User: Which surface of the target does this nanobody cover? The target is a DUF1488 domain-containing protein from Paraburkholderia aspalathi.

Target sequence: MEIVFPTPDAVSFEDGHAVFDAIVDGEPVNCLITEGALSAAALVDHIIPRKEAFSIGRSSIFEAVTRILKASPGVPVVLTWADLTMASVSAS

Starting nanobody: QVQLVESGGGVVQAGGSLRLSCAASGSDFSRDRMAWYRQAPGNVRRLVAAISADGRVTNYEDSVRGRFTISRDNAENTVSLQMNSLKPEDTAIYYCNVLDIDLDKGTLHSSWGQGTQVTVSS

Reply: It covers a face of strands and adjoining loops. The target offers acidic Glu14, Asp15, Asp21 and Glu27, polar Asn30, and a hydrophobic patch of Leu32, Pro76 and Val78. Numbering runs sequentially along each chain, without an antibody scheme. All structures and binding effects here are predictions, not experimental measurements.

User: What happens with arginine 33 to tyrosine, leucine 103 to isoleucine and glycine 106 to aspartate in the binder?

Reply: This mutant is a poorer predicted binder, with no reliable placement. Arg33 in CDR1 originally forms a salt bridge with the target's Glu14 and rests against Val19, while both CDR3 residues only graze the target. Losing that charge pair may matter, but the swaps aren't separated.

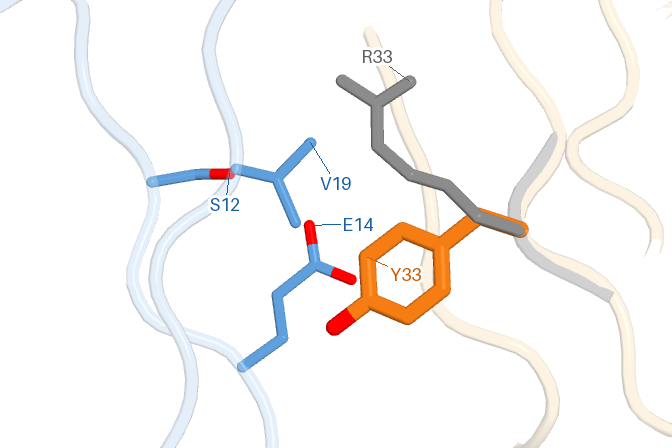
Arginine 33 to tyrosine, overlaid on the earlier pose near Ser12, Glu14 and Val19, with the old side chain gray, the new orange and target residues blue. Only one of the repeated predictions is pictured each time, with dashes for its possible hydrogen bonds; the description keeps to bonds found in a majority of the models.

User: And glycine 106 to histidine alone?

Reply: Computed binding goes up. Glycine only brushes the target's Val78, whereas histidine packs against Thr80, so the ring probably fills unused space. This becomes the best design so far.

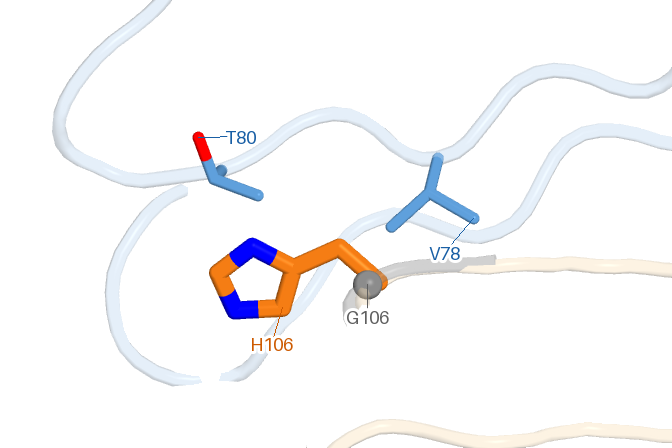
Glycine 106 to histidine, with the target's Val78 and Thr80.

User: What about threonine 107 to lysine with serine 110 to asparagine?

Reply: The pair is predicted to be very damaging. In CDR3, Thr107 lightly touches the target's Val78 and Ser110 hydrogen-bonds to its Asn30. The mutant has no dependable pose from which to read new contacts.

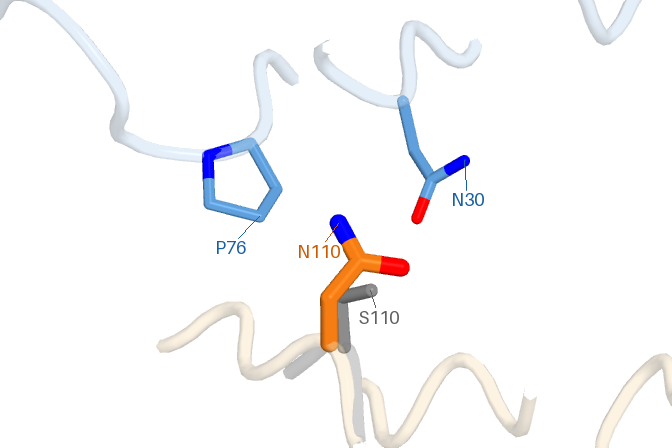
Serine 110 to asparagine, overlaid on the earlier pose near the target's Asn30 and Pro76.

User: Aspartate 54 to serine with serine 110 to asparagine?

Reply: This is expected to reduce affinity sharply. Asp54 in CDR2 has no lasting contact in the best design so far, and the mutant's position is uncertain. Suspicion falls on the swap at 110, shared with the previous mutant.

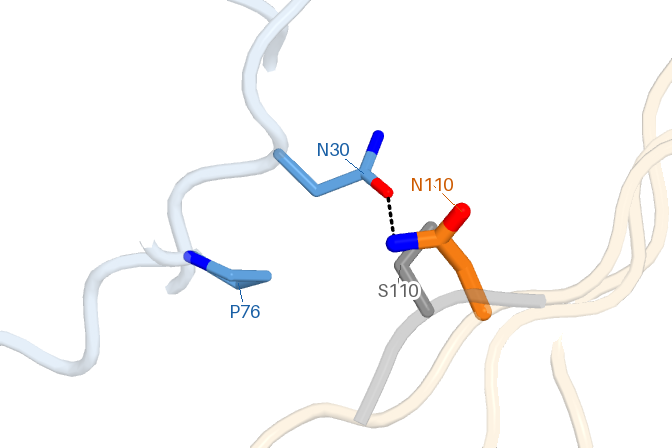
Serine 110 to asparagine, beside the target's Asn30 and Pro76.

User: Serine 110 to asparagine by itself?

Reply: Computed binding drops steeply, and no trustworthy pose emerges. In this background, the longer amide may not fit where serine's hydroxyl meets the target's Asn30.

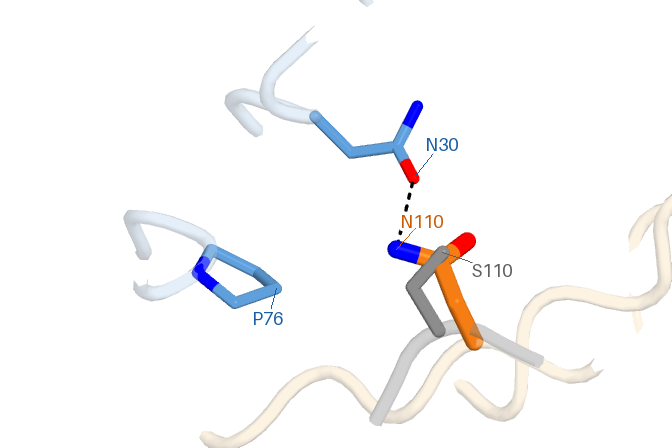
Serine 110 to asparagine, with the target's Asn30 and Pro76.

User: How about leucine 99 to isoleucine with histidine 106 to arginine?

Reply: It is a much poorer predicted binder, without a settled pose. Both swaps alter CDR3 packing: Leu99 lies against the target's Asn30, and His106 against Thr80. Either isoleucine's branching near the backbone or arginine's length and charge could be responsible.

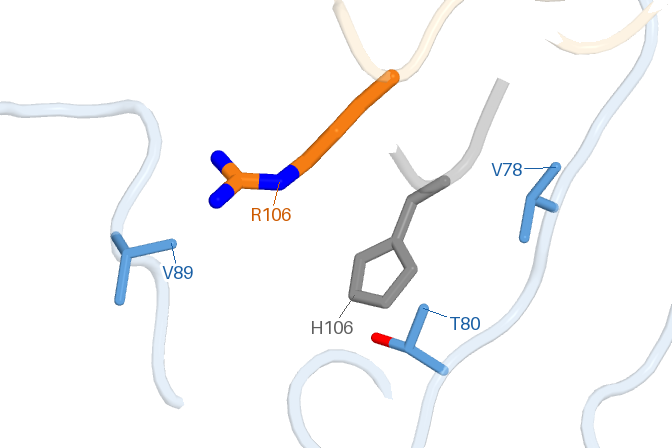
Histidine 106 to arginine, overlaid on the earlier pose near the target's Val78, Thr80 and Val89.

User: Valine 57 to glycine and asparagine 97 to tyrosine?

Reply: Together they are predicted to be highly damaging. Val57 skims the target's Phe13 and Glu14, and Asn97 skims Asn30. Glycine might loosen CDR2, or tyrosine might crowd the interface, but the mutant's pose is too uncertain to tell.

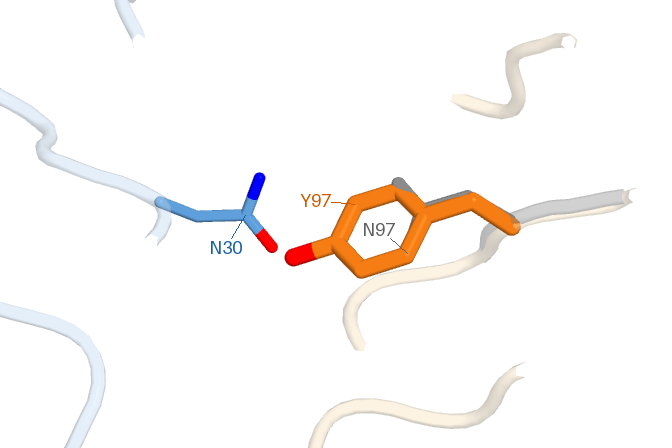
Asparagine 97 to tyrosine, overlaid on the earlier pose near the target's Asn30.

User: Aspartate 54 to serine, valine 57 to threonine and serine 110 to asparagine?

Reply: This combination is expected to enhance affinity, and all three swaps enter the best design so far. Ser54 gains a hydrogen bond to the target's Asp15, a partner that would repel aspartate. Thr57 packs on Glu14, more closely than valine did, and the binder's Arg33 and Ser52 also gain packing there. Asn110 keeps the hydrogen bond to Asn30.

The other two swaps fared badly without Thr57, so threonine makes the difference in this setting. Perhaps its polarity suits the acidic surroundings and helps seat CDR2.

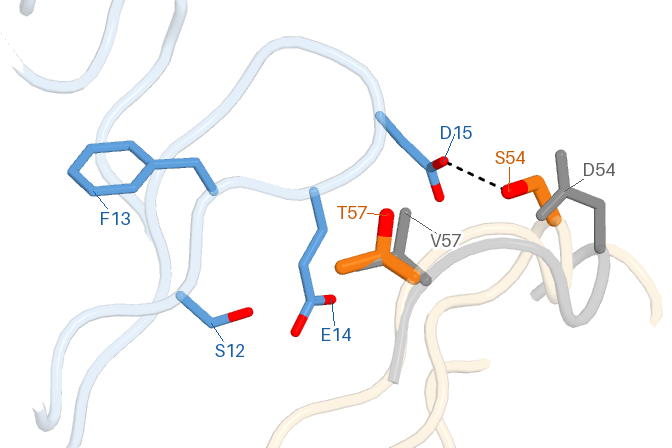
Valine 57 to threonine and aspartate 54 to serine, with the target's Ser12, Phe13, Glu14 and Asp15.

User: Alanine 53 to lysine, asparagine 59 to histidine and isoleucine 101 to leucine?

Reply: Computed binding falls a long way, leaving no convincing pose. Beforehand, Ala53 just reaches the target's Asp15, Asn59 packs against Ser12, and Ile101 against Leu32. Added bulk or altered shape could spoil the fit at any of these spots.

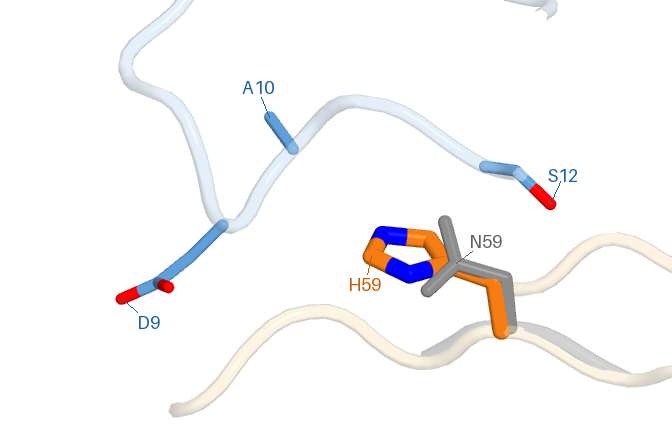
Asparagine 59 to histidine, overlaid on the earlier pose near the target's Asp9, Ala10 and Ser12.

User: What if leucine 99 and leucine 108 both go to isoleucine?

Reply: That is expected to reduce affinity greatly, and the placement becomes unreliable. Leu99 rests on the target's Asn30, while Leu108 spans Asn30, Leu32, Pro76 and Val78. Isoleucine is similarly hydrophobic, which suggests that shape matters at one or both positions.

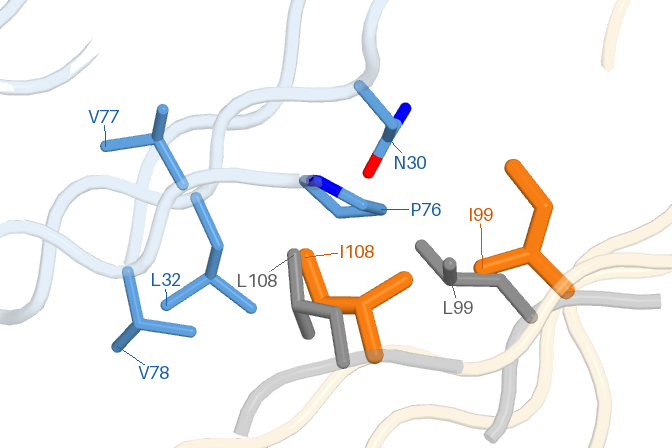
Leucines 108 and 99 to isoleucine, with the target's Asn30, Leu32, Pro76, Val77 and Val78.

User: Phenylalanine 29 to isoleucine with histidine 109 to tyrosine?

Reply: The mutant is a better predicted binder and becomes the best design so far. Neither position, in CDR1 and CDR3 respectively, holds a steady target contact before or after, and the binder's Leu103 loses its packing on the target's Leu32. The contacts don't explain the gain.

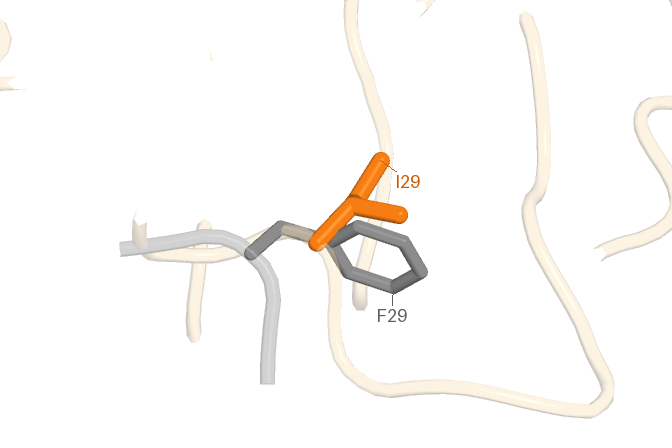
Phenylalanine 29 to isoleucine, with no target residue close enough to draw.

User: Leucine 99 to tyrosine?

Reply: This single swap is predicted to be severely damaging, with no credible pose. Leucine packs against the target's Asn30, where an aromatic ring may be too large. The isoleucine mutants, though they carry other swaps, also fit a preference for leucine's shape.

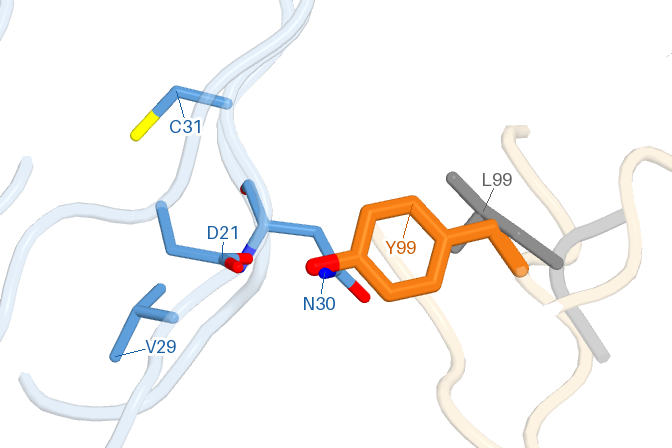
Leucine 99 to tyrosine, overlaid on the earlier pose near the target's Asp21, Val29, Asn30 and Cys31.

User: Aspartate 28 to threonine and lysine 105 to arginine?

Reply: They are predicted to be tolerated, leaving computed binding about level. Neither the old nor the new side chains consistently touch the target, which may be why. The best design so far stays as it is.

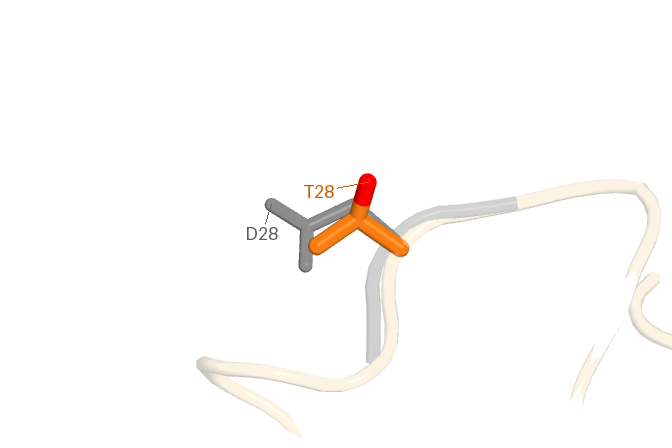
Aspartate 28 to threonine, with no target residue close enough to draw.

User: Arginine 33 to isoleucine with leucine 103 to proline?

Reply: It is a far poorer predicted binder that cannot be placed with confidence. Isoleucine cannot replace Arg33's salt bridge to the target's Glu14, and proline could bend CDR3 where Leu103 packs on the target's His17. Both mutants lacking Arg33 also change position 103, so the blame remains shared.

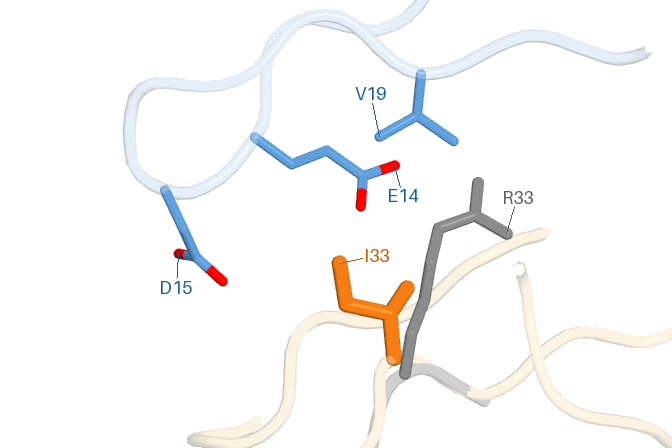
Arginine 33 to isoleucine, overlaid on the earlier pose near the target's Glu14, Asp15 and Val19.

User: Aspartate 100 to serine with lysine 105 to arginine?

Reply: The pair is predicted to be advantageous and joins the best design so far. Neither position engages the target steadily, before or after, but neighboring contacts shift. The binder's Asn97 gains a hydrogen bond to Asn30, Leu108 trades Asn30 for Val77, Asn110 packs on Pro76, and His106 loses packing on Val78. CDR3 probably settles differently. Arg105 also appeared in a neutral mutant, which points toward Ser100 without isolating it.

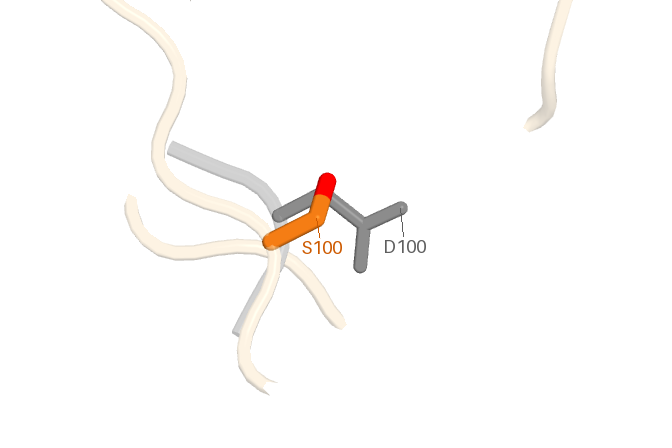
Aspartate 100 to serine, with no target residue close enough to draw.

User: Serine 52 to aspartate and serine 54 to threonine?

Reply: Computed binding goes down sharply. Ser52 packs on the target's Glu14, whereas Asp52 puts a negative charge near Asp15. Thr54 loses serine's side-chain and backbone hydrogen bonds to Asp15, and the backbone bond from the binder's Ala53 disappears too. Repulsion and lost bonding plausibly both contribute.

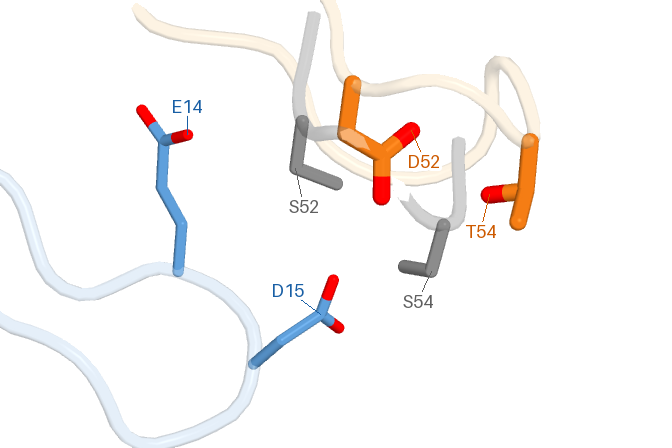
Serine 52 to aspartate and serine 54 to threonine, with the target's Glu14 and Asp15.

User: Which design is best overall?

Reply: The one carrying Ile29, Ser54, Thr57, Ser100, Arg105, His106, Tyr109 and Asn110. It is a far better predicted binder than the start, with a confidently modelled interface.

Final nanobody: QVQLVESGGGVVQAGGSLRLSCAASGSDISRDRMAWYRQAPGNVRRLVAAISASGRTTNYEDSVRGRFTISRDNAENTVSLQMNSLKPEDTAIYYCNVLSIDLDRHTLYNSWGQGTQVTVSS

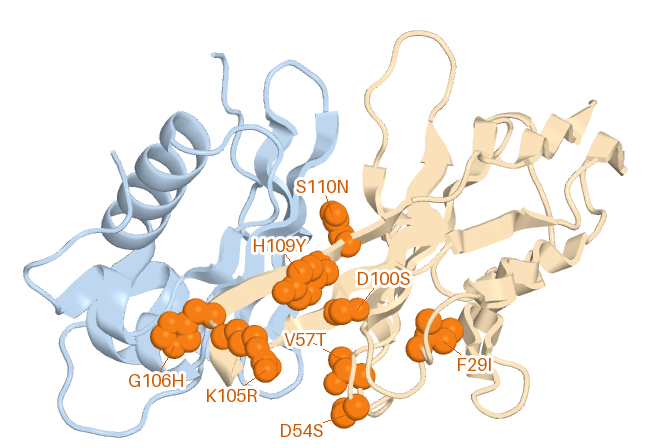
The final complex, with the target pale blue, the binder pale orange and side chains that differ from the start as orange spheres.

User: So what does this target want from a binder?

Reply: Around the target's Glu14 and Asp15, the predictions favor positively charged Arg33 and small, neutral polar residues: Ser52, Ser54 and Thr57. Around its Asn30, they favor Leu99 for packing and Asn97 and Asn110 for hydrogen bonds, although Asn110 succeeds only alongside Ser54 and Thr57. The hydrophobic patch suits the binder's Ile101 and Leu108, with His106 reaching the target's Thr80.

The framework contributes too, though no swap tests it: Tyr37 hydrogen-bonds to the target's Asp21 and Asn30, Arg45 pairs with Glu27, and Trp112 packs on Pro28.

The predictions argue against negative charge near the target's Asp15, an aromatic ring at binder position 99, and combinations that remove Arg33 or reshape the closely packed CDR3 leucines.